An antibody that is to hold this target must satisfy a surface of mixed character. Basic side chains (K99, R118, K128 and R133) lie near acidic ones (E61 and E127), and between them are greasy or aromatic patches built from Y59, Y70, F101, L115 and I130. Charges have to be met by opposite charges, and the patches by side chains that are content to leave water. The target is a LytTR family transcriptional regulator from bacteria, a family whose namesake domain binds DNA. The binder is an antibody Fv, a heavy-chain and a light-chain variable domain, with residues numbered sequentially along each chain. All structures and binding effects described here are computed estimates, and only experiments could confirm them.

Target sequence: MKVAIQSVQDKAAERLVIECVAVTPTIERLRSYALTLDTTLTGNIGDRTYAFDLSDVSYFEAAGERVYAYARSHAYELKIRLYELENAFRDRHFVRCSKSFVINLLRLDCIRPALNGRFTAYMKSGEKIIISRQYVPAVKQVVLGGRQDGP

Starting antibody, heavy chain then light chain: VH: QVQLVQSGGGVVQPRRSLRLSCAASGFTFSKYAMHWVRQAPGKGLEWVAVITFNGLRKYYADSVKGRFTVSRDNSKNTLYLQMNSLRAEDTSVYYCARLGDGYGGPGAYFDPLDTWGQGTLVTVSS VL: QPVLTQPPSASGSPGQRVTISCSGSSSDVDLDFVNWYQQLPGTAPKLLIYSANQRASGVPDRFSGSKSGTSASLAISGLQSEDEAVYYCAAADEDDAGTAVFGGGTKLTVL

In silico complex, binder last:
Amino acid sequence: MKVAIQSVQDKAAERLVIECVAVTPTIERLRSYALTLDTTLTGNIGDRTYAFDLSDVSYFEAAGERVYAYARSHAYELKIRLYELENAFRDRHFVRCSKSFVINLLRLDCIRPALNGRFTAYMKSGEKIIISRQYVPAVKQVVLGGRQDGP
Amino acid sequence: QVQLVQSGGGVVQPRRSLRLSCAASGFTFSKYAMHWVRQAPGKGLEWVAVITFNGLRKYYADSVKGRFTVSRDNSKNTLYLQMNSLRAEDTSVYYCARLGDGYGGPGAYFDPLDTWGQGTLVTVSS
Amino acid sequence: QPVLTQPPSASGSPGQRVTISCSGSSSDVDLDFVNWYQQLPGTAPKLLIYSANQRASGVPDRFSGSKSGTSASLAISGLQSEDEAVYYCAAADEDDAGTAVFGGGTKLTVL
């Protein structure tokens, strides 16, 4: 694949175009990653508001009435509900793994079996998140590419 | 010899503050989530707070939310509990405890508390 | 928040078997992860049983844990005078990650 960068005079003319014979899984991953880089979120630490890229987010957590994005070794409070984040970013490699967590598969290191049909998600940050039993099939399908030989 | 040594207790008046410390040795402190558990005189155990291995996530019992803050300094192998706006019902022996086999995630709260400090008495007298 | 219920007391004579129950008030309490702690008079709690039925290191095999339906149990066979203590069950709420819950404790008296 040839890659080039061209300067344009203003931001409204900036674009990404992928010229391809067919949309392969590799081409789709490139498109999805680019969309992730262009998505900016805002969140709070105390009374200060910060902007950060979706690509920096390791996972989202619902803790009580509050929702957090964990990115760049910080916890940013969001004003978005967890199910809204799940829905908005489903096609960008975010998957719900419990009632409280949505994880970024691009920042996942591995998953390992845990007790009683649960799995543990090992994030590249070193953090571990339990994948609850009811979410294991959906997470395994996405991580393993939908091919399964059983448990 | 995994060990947790506590300090910082004492007698304090209501609405005042106190900071408890828990010094860890004999294990890699920065790999373990840490808990605070308290026990009022003649009563049972009550979970108070947890902090993940990297300090990013902290959770509190409803009875202490907004008044207590858990923190850690991994360079000093020390866990802290800052107790503000103290009330008579906060009178308890406070234990720090290590999450066994814990790898610092919220799901790891299912794991046991395998090592406990000796306890520190806090008395809030009016 | 879920509640773990234990009987407030139990008793037995040396050599007997005693069972201490622990039941959850909510279906969200995962009894597969229940832990049991022993607290001897004037001491910090000590882990006895984790994951419902796994003995902690150094715990005699006369201590055992089990789970059945909506409750968990700690059994002590061959009861000894040194077993006189308060026993706590503990679990976490799967839906409210980061919280832990202790039962009220069971004071075991050896007669």

The first variant combined three heavy-chain mutations, F53N, L56N and G105E. In the starting design, F53 packed on the target's G126 and E127, L56 packed on S73 and H74, and G105 had no steady contact. The variant was predicted to bind far worse, and its modelled pose was too uncertain to assign new contacts. A likely reason is that asparagine is polar and gives up much of the greasy surface of phenylalanine or leucine, though the three effects cannot be separated.

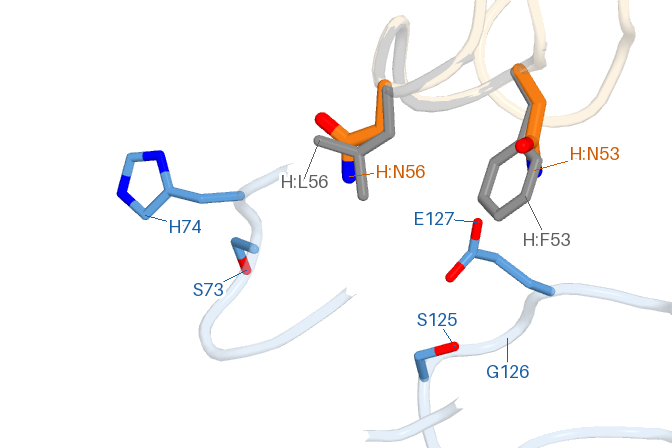
Heavy-chain F53N and L56N near target residues S73, H74, G126 and E127, with the variant laid onto the earlier design's pose; old side chains are gray, new ones orange and target residues blue. These views use one predicted model apiece and draw its polar contacts as dashes; the discussion ignores those that don't recur across predictions.

The next variant returned to the starting design and made gentler changes: heavy-chain F53Y and L56I, with light-chain E94D. Light-chain E94 had formed a salt bridge with the target's R118 and packed on S132. This combination was also computed to be strongly unfavorable, again without a dependable pose. Aspartate keeps the charge of glutamate but is shorter, so it may have reached R118 less well; the heavy-chain mutations could equally have contributed.

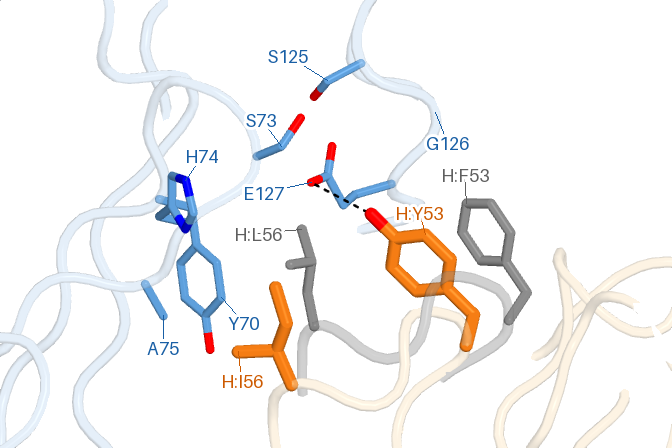
Heavy-chain F53Y and L56I near target residues Y70, S73, H74, G126 and E127.

Heavy-chain L56I was then paired with light-chain F33Y, again on the starting design. L56 touched S73 and H74, while light-chain F33 packed on the target's L115 and R118. The pair was predicted to be deleterious, by a plain but not a large margin. The contacts do not explain this. I56 packed on Y70, S73, H74 and A75, and the side chain of Y33 formed a hydrogen bond to the backbone of L115. Elsewhere, heavy-chain R57 and D101 even gained salt bridges with E61 and K128, and P106 packed on I129. A longer list of contacts is no guarantee of better predicted binding.

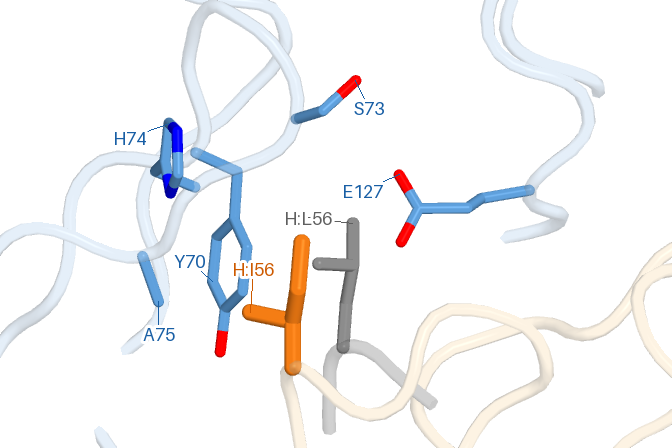
Heavy-chain L56I near target residues Y70, S73, H74, A75 and E127.

Another variant joined heavy-chain Y59D to light-chain D95V. Y59 had packed on the target's E61 and hydrogen-bonded to it. Light-chain D95 had packed on K99, formed a salt bridge with it, and made a hydrogen bond through its own backbone to S100. Against the starting design, still the best design so far, the variant was predicted to bind far worse, with no reliable contacts to read. Charge offers a reasonable inference: D59 would set a negative group near the negative E61, while V95 has no charge to offer K99.

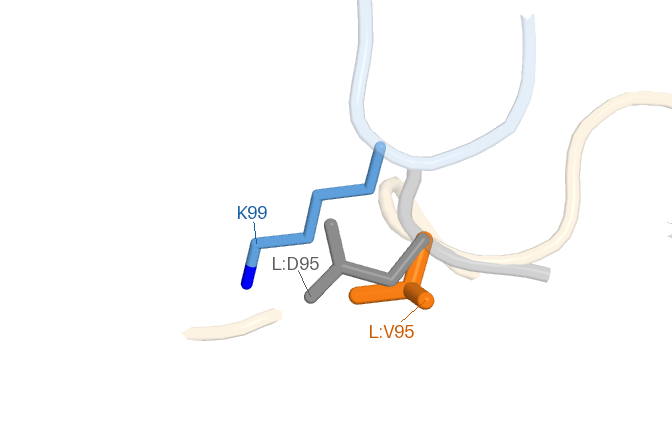
Light-chain D95V near target residue K99, with the variant laid onto the earlier design's pose.

Heavy-chain R57F and G104S came next, together with light-chain E94D. R57 was a busy residue, packing on the target's Y59 and Y70, hydrogen-bonding to Y59 and forming a salt bridge with E127. G104 had no steady contact, and E94 paired with R118. The combination was computed to be strongly unfavorable, and its pose could not be trusted. Phenylalanine could still stack against aromatic neighbors, but it lacks the positive charge that answered E127, which may have been part of the cost.

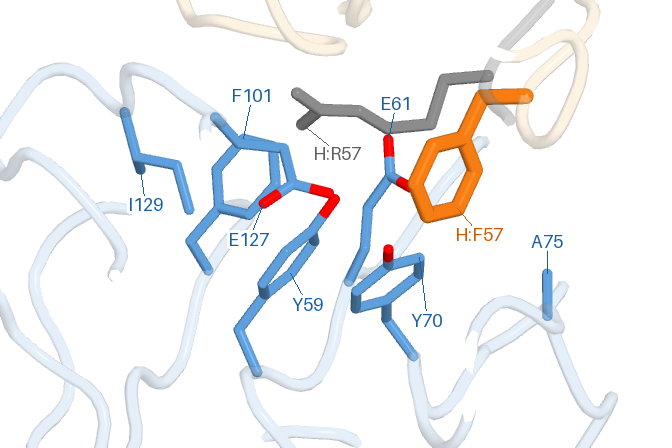
Heavy-chain R57F near target residues Y59, E61, Y70, F101 and E127.

The following variant carried heavy-chain L56N with light-chain F33P and D95E. In the starting design these positions met S73 and H74, L115 and R118, and K99 and S100, respectively. The outcome was a large predicted loss, and the model settled on no clear placement. N56 is more polar than leucine and P33 lacks an aromatic ring, so greasy contact probably suffered. E95 kept the negative charge but was longer, so charge alone would not account for any harm it did.

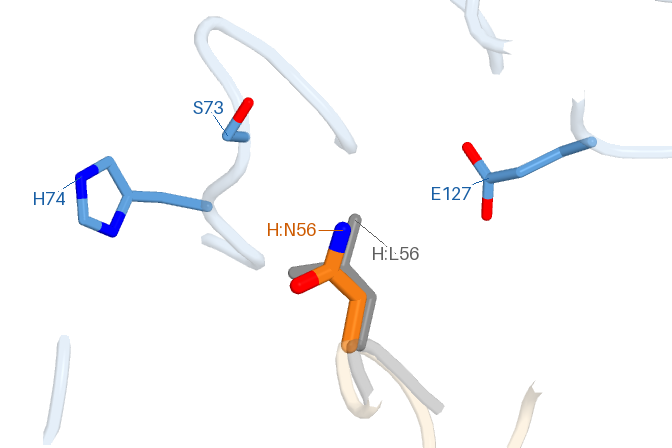
Heavy-chain L56N near target residues S73, H74 and E127, with the variant laid onto the earlier design's pose.

Heavy-chain N54Y and A108Y were then tested with light-chain D32R. N54 only grazed the target's E127, and A108 only grazed I130. Light-chain D32 did much more: it packed on N116, hydrogen-bonded to it and formed a salt bridge with R133. The variant was predicted to be strongly deleterious, and no contact could be assigned with confidence. The clearest suspect is D32R, which would turn an attraction to R133 into a repulsion between two positive charges, though the two added tyrosines may have mattered too.

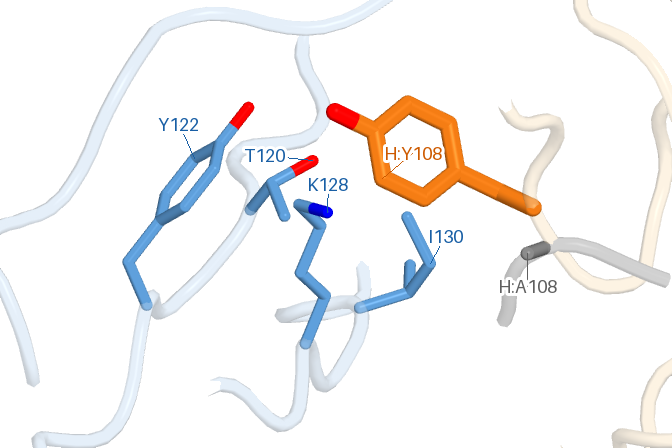
Heavy-chain A108Y near target residues T120, Y122, K128 and I130, with the variant laid onto the earlier design's pose.

Heavy-chain L56T and F110Y were combined with light-chain D30E. L56 packed on S73 and H74, F110 packed on the target's I130, and D30 both packed on R118 and formed a salt bridge with it. The three mutations together were predicted to bind far worse, again leaving no trustworthy interface. Threonine is smaller and more polar than leucine, and tyrosine adds a polar hydroxyl that I130 cannot satisfy. Either could have weakened greasy packing, but neither was tested alone.

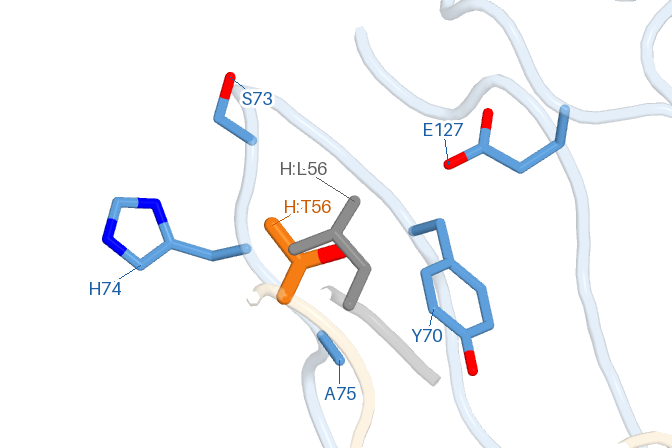
Heavy-chain L56T near target residues Y70, S73, H74, A75 and E127.

Two heavy-chain mutations, G104L and A108D, made up the next variant. G104 had no steady contact with the target, and A108 only brushed I130. This pair was predicted to be beneficial, by a plain margin, so L104 and D108 were carried forward in a new best design so far. The contacts at these positions hardly changed: L104 still had no steady partner, and D108 still only brushed I130. They therefore do not explain the gain.

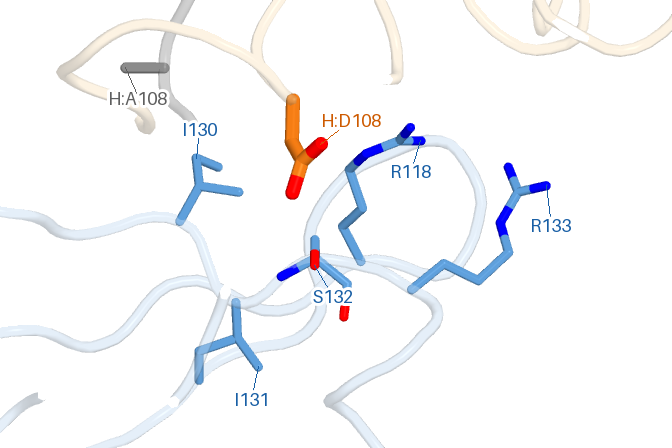
Heavy-chain A108D near target residues R118, I130, I131, S132 and R133, with the old binder laid onto the new pose.

From that design, a variant introduced heavy-chain L56I, Y103F and D108E. L56 now packed on Y70 and S73, Y103 had no steady contact, and D108 was lightly placed against I130. The variant was computed to be strongly unfavorable. Yet I56 kept the same partners, F103 packed on L115 and E108 packed on T120. The one recorded loss was the packing of heavy-chain R57 on F101, which seems too little to explain so large a drop.

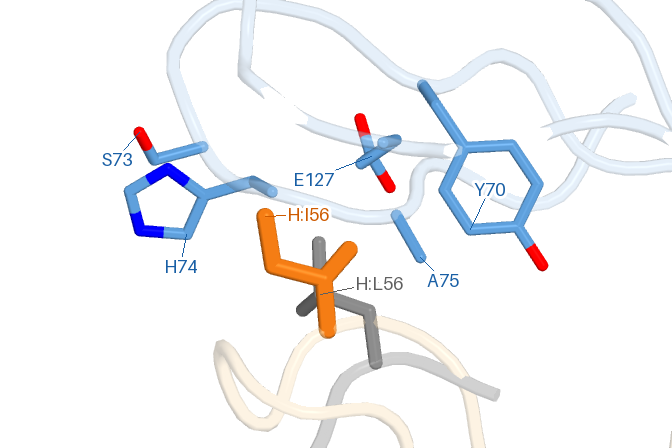
Heavy-chain L56I near target residues Y70, S73, H74, A75 and E127.

Heavy-chain L56A, Y59Q and D111F were tried on the same best design so far. L56 packed on Y70 and S73, Y59 packed on and hydrogen-bonded to E61, and D111 had no steady contact. Binding was predicted to be far worse, with no pose firm enough to interpret. Alanine offers much less greasy surface than leucine, and glutamine lacks tyrosine's ring, so lost packing is a fair inference for the group as a whole.

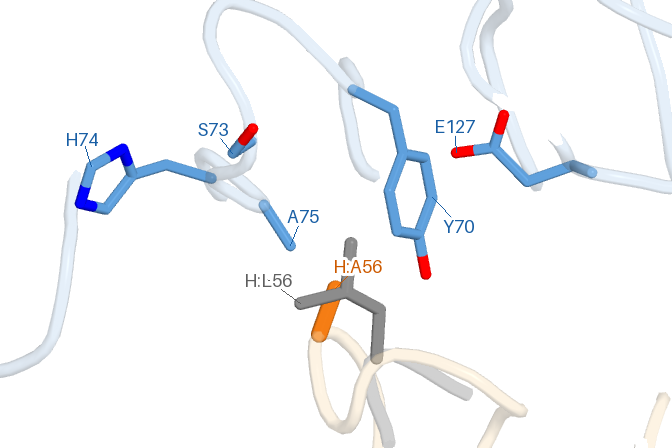
Heavy-chain L56A near target residues Y70, S73, H74, A75 and E127.

The next variant joined heavy-chain L104Y to light-chain D30Q and F33T. L104 had no steady contact, D30 formed a salt bridge with R118, and F33 packed on L115. The trio was predicted to bind better, a plain gain, and all three mutations were kept. Y104 now packed on the target's R112, P113 and A114, while Q30 and T33 had only slight contact with R118. Light-chain E94 also regained its packing on S132. The new heavy-chain packing may have outweighed the weakened light-chain contacts, but the mutations were not separated.

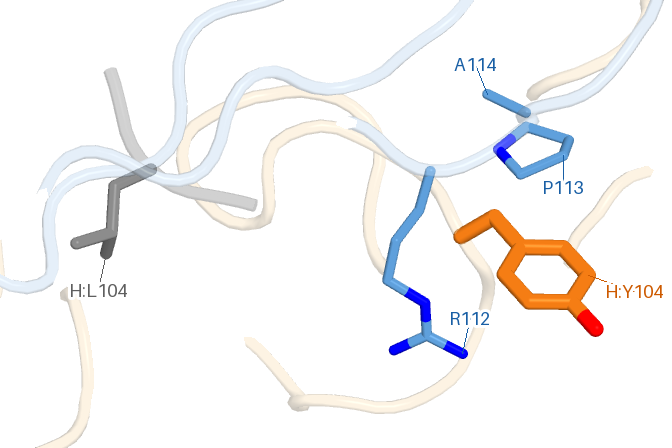
Heavy-chain L104Y near target residues R112, P113 and A114, with the old binder laid onto the new pose.

Heavy-chain F53Y, Y104G and D108A were then made in this improved design. F53 packed on G126 and E127, Y104 on R112, P113 and A114, and D108 lightly touched K128. The variant was predicted to be strongly deleterious, and its interface could not be modelled with confidence. Glycine has no side chain with which to replace the packing of Y104, a probable part of the loss, while D108A also removed a negative charge close to K128.

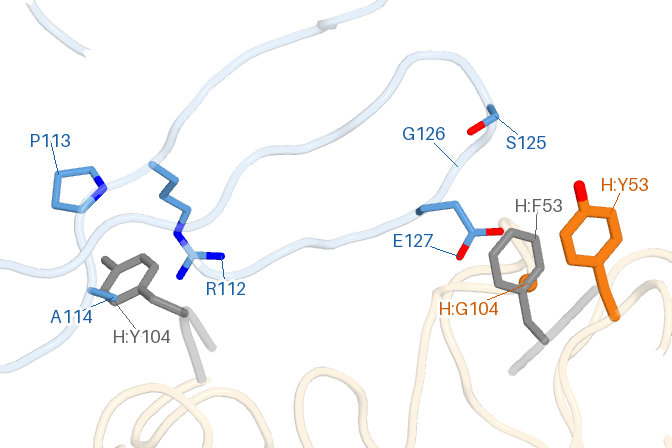
Heavy-chain F53Y and Y104G near target residues R112, P113, A114, G126 and E127.

A further variant changed three heavy-chain residues: Y32T, Y104L and P106L. Y32 had no steady contact, Y104 packed on R112, P113 and A114, and P106 lay lightly against T120, K128 and I130. The combination was computed to be favorable, again by a plain margin, and was carried forward. L104 packed on L115 and formed a backbone-to-backbone hydrogen bond with it, L106 packed on L115, R118 and I130, and the backbone of G105 hydrogen-bonded to T120. Against this, F110 lost its packing on I130, and light-chain D95 lost its salt bridge with K99. Greasy leucines meeting L115 and I130 are a plausible source of the gain.

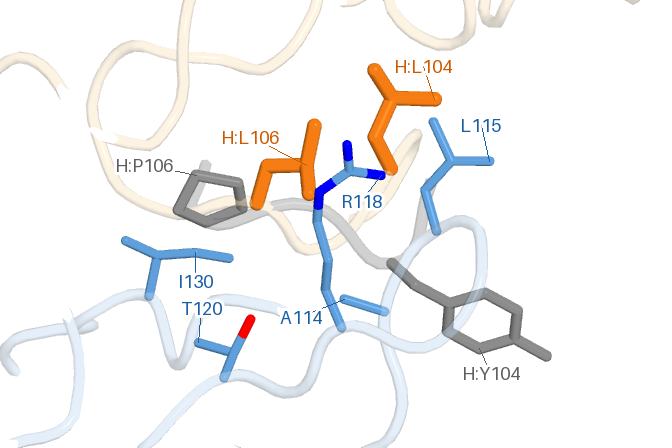
Heavy-chain Y104L and P106L near target residues A114, L115, R118, T120 and I130, with the old binder laid onto the new pose.

That variant was the best design overall, predicted to bind far better than the starting antibody. It carried heavy-chain Y32T, G104L, P106L and A108D, with light-chain D30Q and F33T.

Final antibody, heavy chain then light chain: VH: QVQLVQSGGGVVQPRRSLRLSCAASGFTFSKTAMHWVRQAPGKGLEWVAVITFNGLRKYYADSVKGRFTVSRDNSKNTLYLQMNSLRAEDTSVYYCARLGDGYLGLGDYFDPLDTWGQGTLVTVSS VL: QPVLTQPPSASGSPGQRVTISCSGSSSDVQLDTVNWYQQLPGTAPKLLIYSANQRASGVPDRFSGSKSGTSASLAISGLQSEDEAVYYCAAADEDDAGTAVFGGGTKLTVL

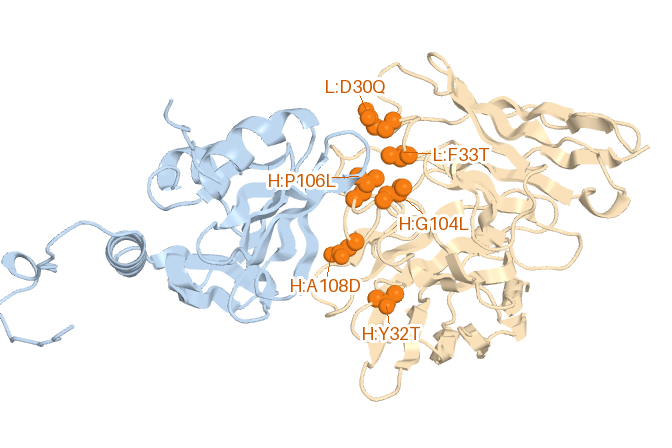
The whole final complex, with the target in pale blue, the binder in pale orange and the side chains that differ from the start as orange spheres.

What did the predictions favor in a binder for this target? On the heavy chain, they favored phenylalanine at 53 against G126 and E127, and leucine at 56 against Y70, S73 and H74. Every replacement tried at either position came with a predicted loss, even the similar tyrosine and isoleucine, but always alongside other mutations. Arginine at 57, beside Y59 and Y70, and tyrosine at 59, touching E61, were also best left in place. Positions 104 and 106 favored leucine in the final setting, where both reached L115 and L106 also met I130. Aspartate at 108 belonged to the better designs, though its contacts never showed why.

On the light chain, the favored pattern was acid facing base: D32 toward R118 and R133, E94 toward R118, and D95 beside K99. Reversing the charge at 32, shortening E94 or altering D95 appeared only in variants predicted to be worse. Not every acid was essential, since glutamine at 30 was accepted and hydrogen-bonded to R118 in the final model. Position 33 accepted threonine in one favorable combination, whereas tyrosine and proline appeared in unfavorable ones.

The predictions therefore advise against placing polar or shrunken side chains at heavy-chain 53 and 56, negative charge beside E61, or positive charge beside R133. Because every variant combined mutations, these are leads to be tested one at a time, not settled rules.